# Antibody Fv design against a CrpP-related protein

The target is a CrpP-related protein from Alcaligenes xylosoxydans xylosoxydans.

Target sequence (residues cited without a prefix): MKCEEIQKLGAQAARNGQTLLDCPYFKAAARPGQTAEALAEWRHNVEAWEAGFRSEVRRRPRVAAETSGPISSAARR

Starting Fv (H: heavy chain, L: light chain, each numbered sequentially): VH: EVQLVQSGAEVKKPGASVKVSCKASGYSDIDDFMHWVRQAPGQGLEWIGGIMDLFKRTIYRRKFQGRVTMTADTSTSTVYMELSSLRSEDTAVYYCARWNDNGNDYWGQGTLVTVSS VL: DVQVTQSPSSLSASVGDRVTITCRSSQSLLDEFNKNRLSWYLHKPGKAPQLLIYEDKNRASGVPDRFSGSGSGTDFTLTISSLQPEDFATYYCMQELMVPQTFGQGTKVEIK

Backbone model:
Amino acid sequence: MKCEEIQKLGAQAARNGQTLLDCPYFKAAARPGQTAEALAEWRHNVEAWEAGFRSEVRRRPRVAAETSGPISSAARR
Amino acid sequence: EVQLVQSGAEVKKPGASVKVSCKASGYSDIDDFMHWVRQAPGQGLEWIGGIMDLFKRTIYRRKFQGRVTMTADTSTSTVYMELSSLRSEDTAVYYCARWNDNGNDYWGQGTLVTVSS
Amino acid sequence: DVQVTQSPSSLSASVGDRVTITCRSSQSLLDEFNKNRLSWYLHKPGKAPQLLIYEDKNRASGVPDRFSGSGSGTDFTLTISSLQPEDFATYYCMQELMVPQTFGQGTKVEIK
């Protein structure tokens, strides 16, 4: 699967309200074999998925407003 | 061959904390996703949470959020689960487990934690 | 959270019997790689759980041929073709499509 396709899966997971631990590459069938090459490919896929996920979270900052919004707004209402 | 060895049984009073260790030996590192599962007397298996230290990720089942902390020490290939504010219903056998590939699955021997006054 | 429900809760059987246990998921367990993320575990008192079946139908390393799994989407079956003395235990299905991973309530297989 190409890096761009993997990034799109990560972005879609973020839109669906999933977490970084819902990464499909953490599932047993996607886990790496016991070679350095297989581990490197797996790590690359995880990083691509997470990049897409994080990119989508940055694009949707409203969801995190309670953690970074002005405290005075909440206190006044 | 990966082996997971857990710390010994613990007896605690309500309100205390317990920290269970799980040491990996053999080929694999603890960089993989490590899970904790428990079984209370007369109950089924219950997933508590997991840690993947390579990516600095932890996630806990909601009912344990705020009471559980999972950490890893890669220099000793050991993961830890600490459960605080213990209650009698936390009496259980606690297992660590890790996923590997293609149907290989590894479990620790279990650690009995008894919470009684 | 994804719920998985087993049936029956318990059963009594004799050595040599064919045993069937079912597991139903509250949603499809098919992942992005067209694999059903449903596993079966065997658990005996005083021992750690043992993986029997992963991805709904694949036997784990060292698991005898008498254990088989099948299923689709939401409905899964574990079959023991000829029950052996060592097979008296509690069996759990577990979904691993979504975090938190969840176990069925268990099926206790007892000697008749």

All structures and outcomes here are computed predictions, with no experimental test behind them.

Round 1. H:R57E/H:N100G/L:Q101Y ranks better than the start and becomes the working design. The starting Fv could not be placed reliably on the target, but this variant can. H:Glu57 forms a salt bridge with Arg54, which the old arginine might have repelled, and rests against Leu20. L:Tyr101 lies on Leu21 and hydrogen-bonds to its backbone, as well as to Asp22 and Lys27. H:Gly100 only brushes the surface. The contacts point to the glutamate and tyrosine, though neither edit is tested alone.

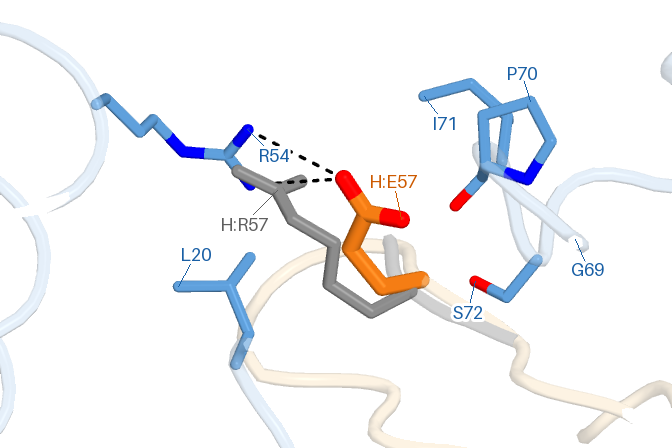
H:R57E near Leu20 and Arg54, with the old binder laid onto the new pose (old side chain gray, new one orange, target residues blue). Here and below, any dashes link polar atoms that lie close in one sampled model; the discussion ignores those that don't recur across predictions.

Round 2. With H:M52I/H:E57R/H:D101S, predicted affinity decreases, and the edits are dropped. No dependable pose remains. Two salt bridges lose their acidic partner: H:Glu57 with Arg54, and H:Asp101 with Arg31. Branched isoleucine may also fit less well than flexible H:Met52 against Leu20, Leu21 and Phe26.

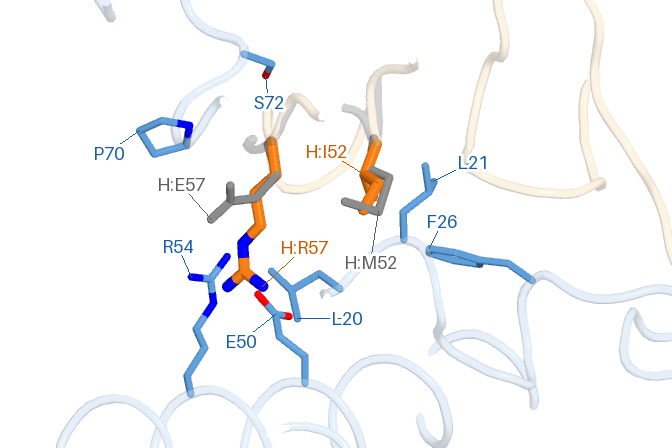
H:E57R and H:M52I laid onto the earlier pose, near Leu20, Leu21, Phe26 and Arg54.

Round 3. H:F55N/H:I59L/L:R37S ranks far worse and is discarded. The binder's placement becomes uncertain. In the working design, H:Phe55 covers Leu20, Phe26, Val46 and Glu50, a mostly hydrophobic patch that polar asparagine probably suits poorly. The other edits may disturb the packing of H:Ile59 on Thr19 and Leu21, and of L:Arg37 on Lys27.

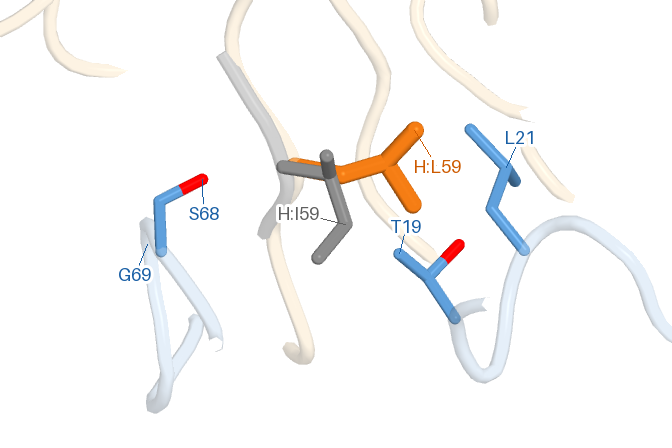
H:I59L laid onto the earlier pose, near Thr19 and Leu21.

Round 4. H:D32F/H:F55Y/L:R37M leaves predicted affinity about the same, so the working design stays. H:Phe32 trades a salt bridge with Arg31 for packing against Arg31 and Pro32, and still meets Trp42. H:Tyr55 keeps only Phe26 and Val46, while L:Met37 lies along Lys27 as the arginine did. The pose shifts, bringing H:Leu54 onto Trp42 but breaking the H:Glu57 bridge to Arg54. New packing may roughly offset the lost charge pairs.

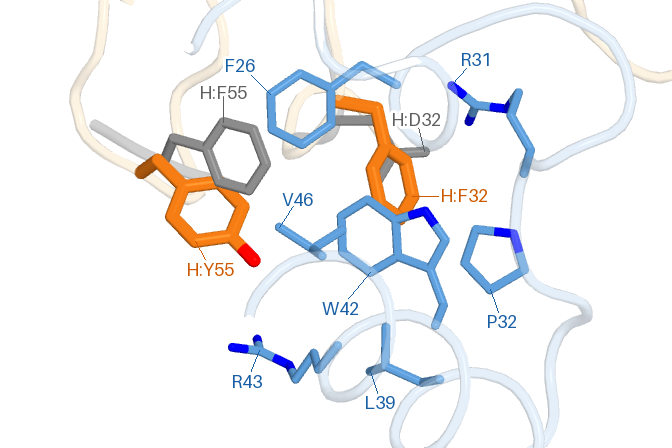
H:F55Y and H:D32F near Phe26, Arg31, Trp42 and Val46, with the old binder laid onto the new pose.

Round 5. The single edit H:F33P has a strongly positive predicted effect and is carried forward. Phenylalanine met only Phe26, whereas proline sits against both Leu21 and Phe26. Elsewhere, H:Arg98 no longer lies close to the like-charged Arg31, L:Phe33 reaches Met1, and H:Glu57 leaves Leu20. The compact ring probably fits this hydrophobic spot better, and it may also stiffen CDR-H1.

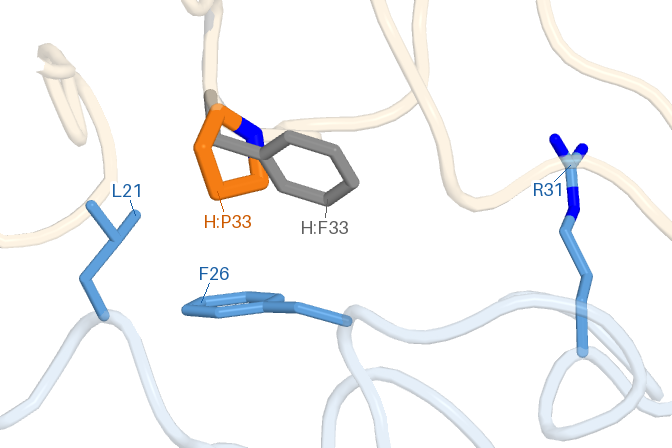
H:F33P with Leu21, Phe26 and Arg31.

Round 6. H:E57Y/H:I59L/H:N102A is predicted to bind much more weakly and is not kept. H:Tyr57 gains packing on Leu20 and Leu21 but gives up the Arg54 salt bridge, and H:Met52 loses Leu20. H:Leu59 keeps the isoleucine's partners, and H:Ala102 is as peripheral as the asparagine was. The lost bridge is a plausible contributor, although round 4 shows that its loss can be absorbed in another setting.

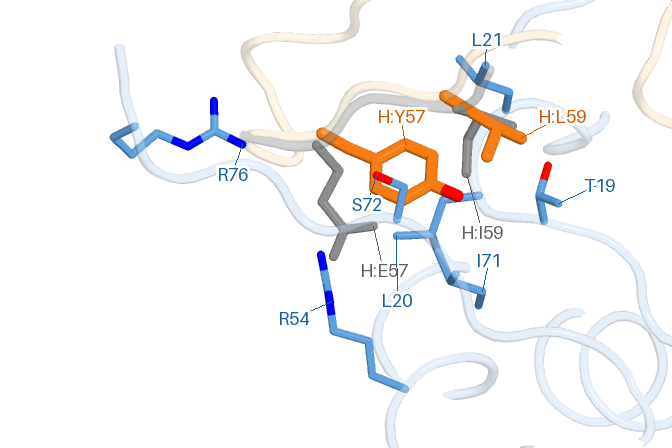
H:E57Y and H:I59L near Thr19, Leu20, Leu21 and Arg54.

Round 7. The predicted effect of H:L54D/L:F33W/L:R37D is negative, and the working design stands. Both aspartates turn packing contacts into salt bridges, H:Asp54 with Arg43 and L:Asp37 with Lys27. However, L:Trp33 holds only Pro24 and Tyr25, losing Met1 and Leu9, and L:Tyr101 loses its hydrogen bond to Lys27. Charged groups must shed water to pair, so the new bridges may not repay these losses.

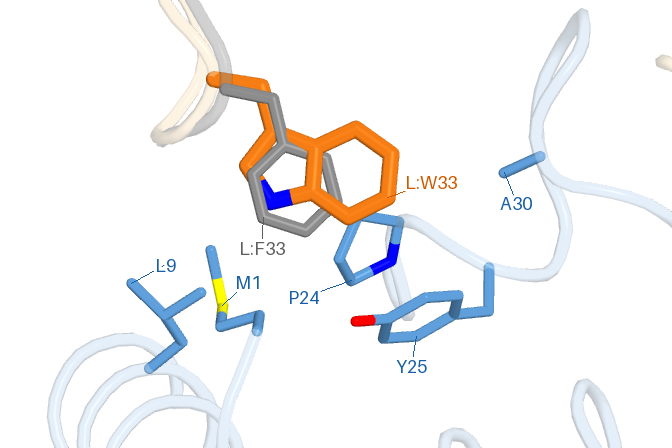
L:F33W with Met1, Leu9, Pro24 and Tyr25.

Round 8. H:Y27W/H:I30T/H:N102D ranks about level with the working design and is not adopted. The hydrogen bond from H:Tyr27 to Arg31 disappears, which suggests that it is dispensable. Neither H:Ile30 nor its replacement makes a lasting contact, and H:Asp102 merely grazes Ala29 without pairing with Arg31.

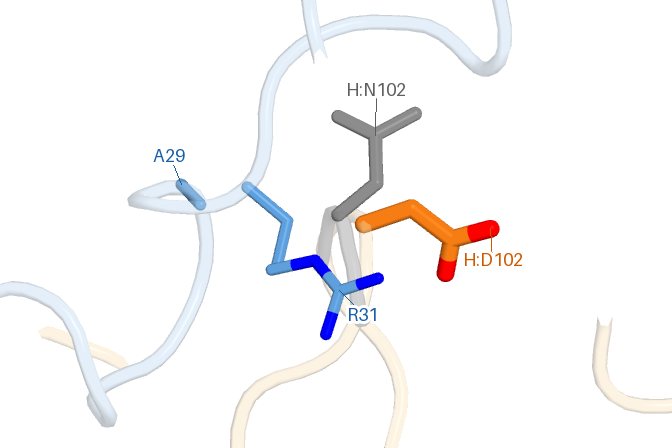
H:N102D beside Ala29 and Arg31.

Round 9. For L:F33Y/L:E96L/L:V99I, predicted affinity decreases sharply, and the edits are dropped. The variant has no reliable pose. Previously, L:Phe33 covered Met1, Leu9, Pro24 and Tyr25, L:Glu96 lay against Lys27, and L:Val99 sat on Leu21 with its backbone hydrogen-bonded to Asp22. An added hydroxyl, a lost acid near lysine or extra bulk at Leu21 could each be responsible.

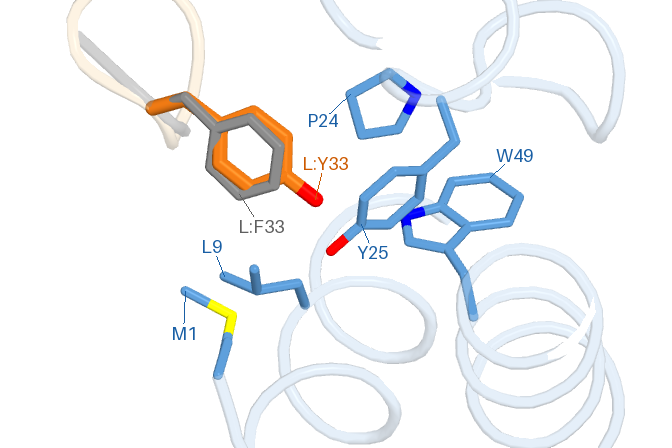
L:F33Y laid onto the earlier pose, near Met1, Leu9, Pro24 and Tyr25.

Round 10. H:Y27V/H:D31L/H:G100A has a roughly neutral predicted effect and is left behind. H:Ala100 settles on Ala28 with a hydrogen bond between their backbones, and H:Leu54 reaches Val46. In exchange, the H:Tyr27 bond to Arg31 and the H:Asp31 salt bridge to Arg43 go, and H:Arg98 again approaches Arg31. Gains and losses appear to cancel.

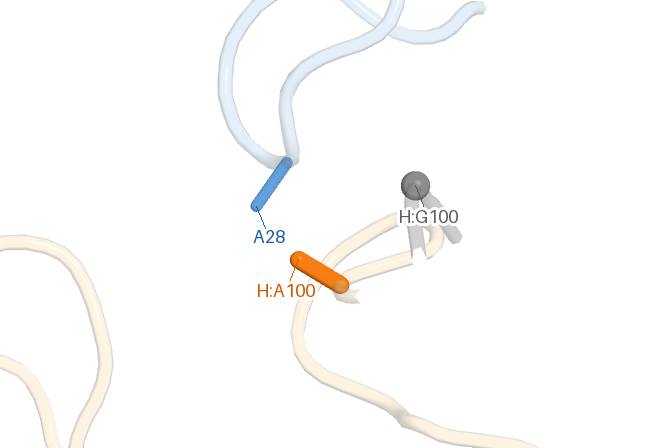
H:G100A beside Ala28, with the old binder laid onto the new pose.

Round 11. H:I30Q/H:E57D/L:Y101S is predicted to bind far more weakly and is discarded. It cannot be positioned with confidence. Serine is probably too small to replace L:Tyr101, which ties together Leu21, Asp22 and Lys27, and the shorter H:Asp57 may reach Arg54 less easily. H:Ile30 had no persistent contact to lose.

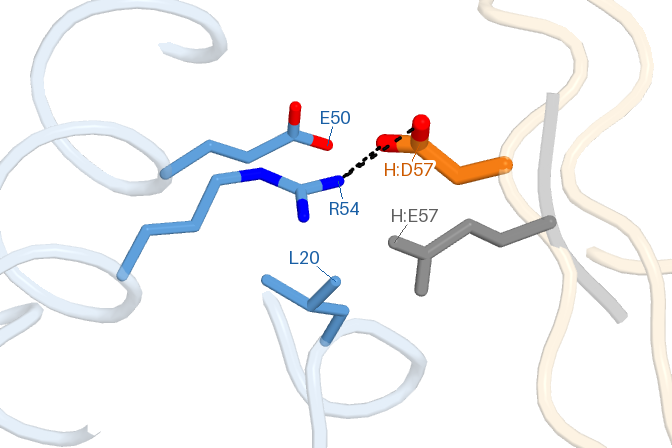
H:E57D with Leu20, Glu50 and Arg54.

Round 12. After H:W99L/H:N102Y/L:E96T, predicted affinity is essentially unchanged, and the working design stays. H:Trp99 only skimmed Phe26, so leucine forfeits little contact, while H:Tyr102 gains packing on Arg31. L:Thr96 stops packing against Lys27 but still hydrogen-bonds to it through the binder's backbone, a bond that needs no particular side-chain group.

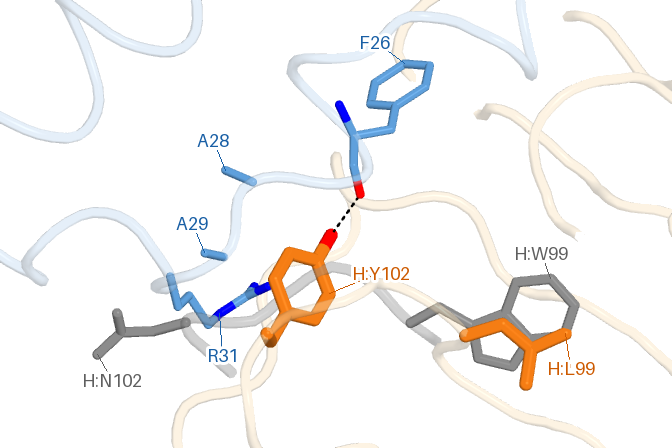
H:N102Y and H:W99L near Phe26, Ala28, Ala29 and Arg31.

Round 13. H:D32L/H:G50Y/L:E55Y ranks much worse and is not kept. Three residues that hardly met the target are replaced, and the Fv takes a different pose. H:Leu32 now lies on Pro32, Gln34 and Leu39, and L:Tyr55 on Arg31. H:Gly50 sat near Leu21, so a tyrosine there may leave too little room for the earlier arrangement.

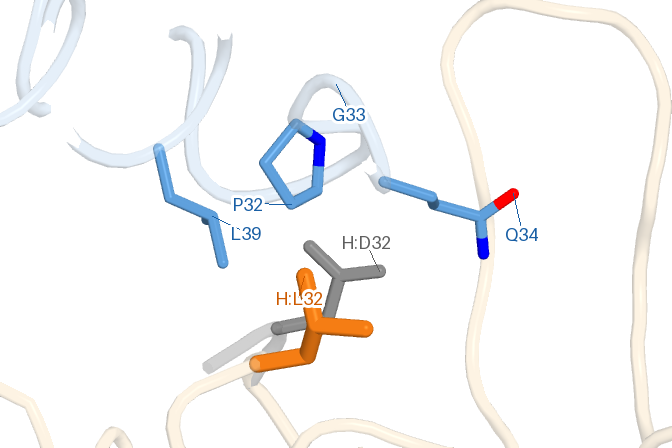
H:D32L near Pro32, Gln34 and Leu39, with the old binder laid onto the new pose.

Round 14. H:D32Y/H:F55L/L:E96D is predicted to bind more tightly and becomes the working design. Where H:Asp32 made only glancing contact, tyrosine packs against Phe26, Arg31 and Trp42 and hydrogen-bonds to the backbone of Phe26 and Lys27. The phenylalanine of round 4 had no hydroxyl to offer such bonds. H:Leu55 retains the patch that H:Phe55 covered, and L:Asp96 adds a salt bridge to Lys27. Nearby, H:Leu54 gains Trp42 and Val46 and H:Glu57 regains Leu20, while light-chain contacts with Met1 and Ala29 lapse. The tyrosine and aspartate are likely contributors, but their shares cannot be separated.

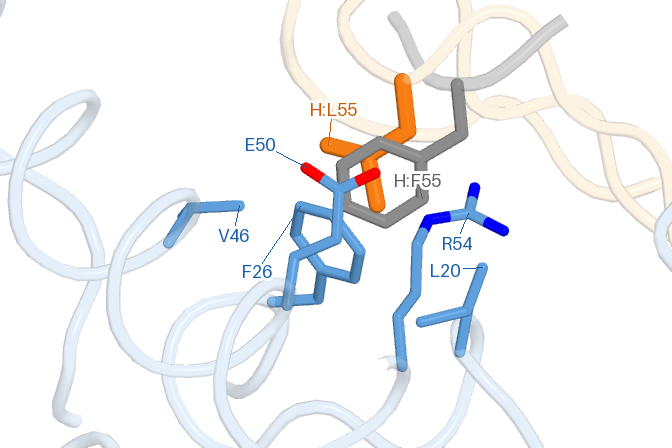
H:F55L with Leu20, Phe26, Val46 and Glu50.

Round 15. H:N102I/L:L97K/L:V99F has a negative predicted effect and is dropped. H:Ile102 exchanges a backbone hydrogen bond with Ala28 for packing on Arg31, and L:Lys97 loses the backbone bond to Gln18. L:Phe99 keeps Thr19 and Asp22 but no longer sits on Leu21. The L:Glu32 bond to Trp49 and the L:Asp96 bridge to Lys27 also break, suggesting a wider disturbance of the light-chain loops.

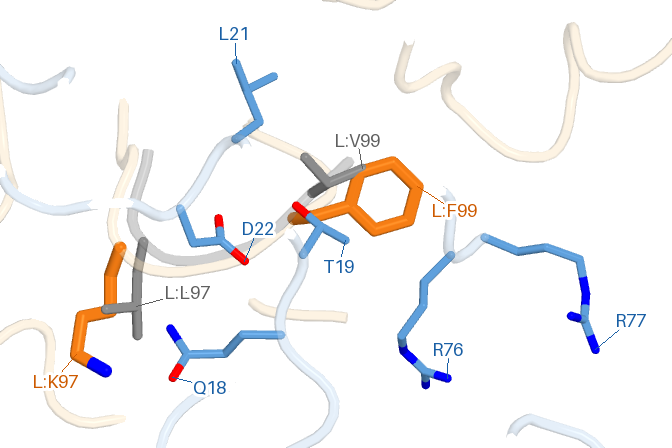
L:V99F and L:L97K near Gln18, Thr19, Leu21 and Asp22.

The best design overall is that of round 14, which ranks far better than the start and has a confidently predicted interface. It carries H:D32Y/H:F33P/H:F55L/H:R57E/H:N100G/L:E96D/L:Q101Y.

Final sequence: VH: EVQLVQSGAEVKKPGASVKVSCKASGYSDIDYPMHWVRQAPGQGLEWIGGIMDLLKETIYRRKFQGRVTMTADTSTSTVYMELSSLRSEDTAVYYCARWGDNGNDYWGQGTLVTVSS VL: DVQVTQSPSSLSASVGDRVTITCRSSQSLLDEFNKNRLSWYLHKPGKAPQLLIYEDKNRASGVPDRFSGSGSGTDFTLTISSLQPEDFATYYCMQDLMVPYTFGQGTKVEIK

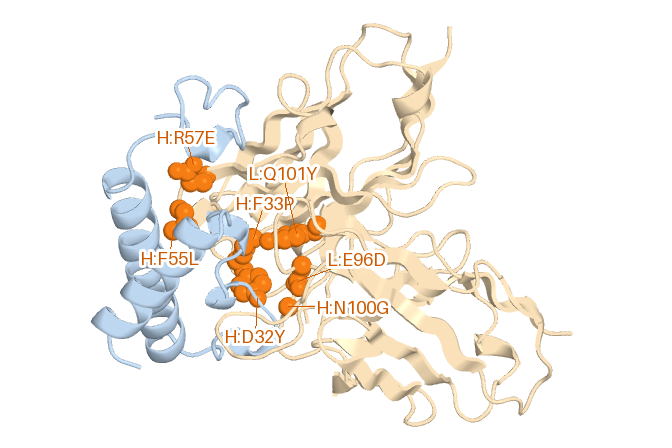
The final complex, with the target pale blue, the binder pale orange and the side chains that differ from the start as orange spheres.

The predictions favor a close hydrophobic fit around Leu20, Leu21 and Phe26, supplied by H:Pro33, H:Met52, H:Ile59, L:Val99 and leucine or phenylalanine at H:55. Only the proline's benefit is isolated by a single edit. Tyrosines at H:32 and L:101 add both ring packing and hydrogen bonds to the target's backbone. Around this core, acids meet the target's basic residues: H:Glu57 with Arg54, H:Asp101 with Arg31 and L:Asp96 with Lys27. H:Leu54 and L:Phe33 cover the flanking patches near Trp42 and Pro24.

The changes to avoid are inferred from combined edits. The predictions disfavor small polar residues at H:54, H:55 or L:101, extra bulk at H:50, L:33 or L:99, and replacing H:Glu57 with arginine, tyrosine or even aspartate. Positions H:27, H:31 and H:99 appear more tolerant. New salt bridges seem to be favored where the surrounding packing and hydrogen bonds largely survive.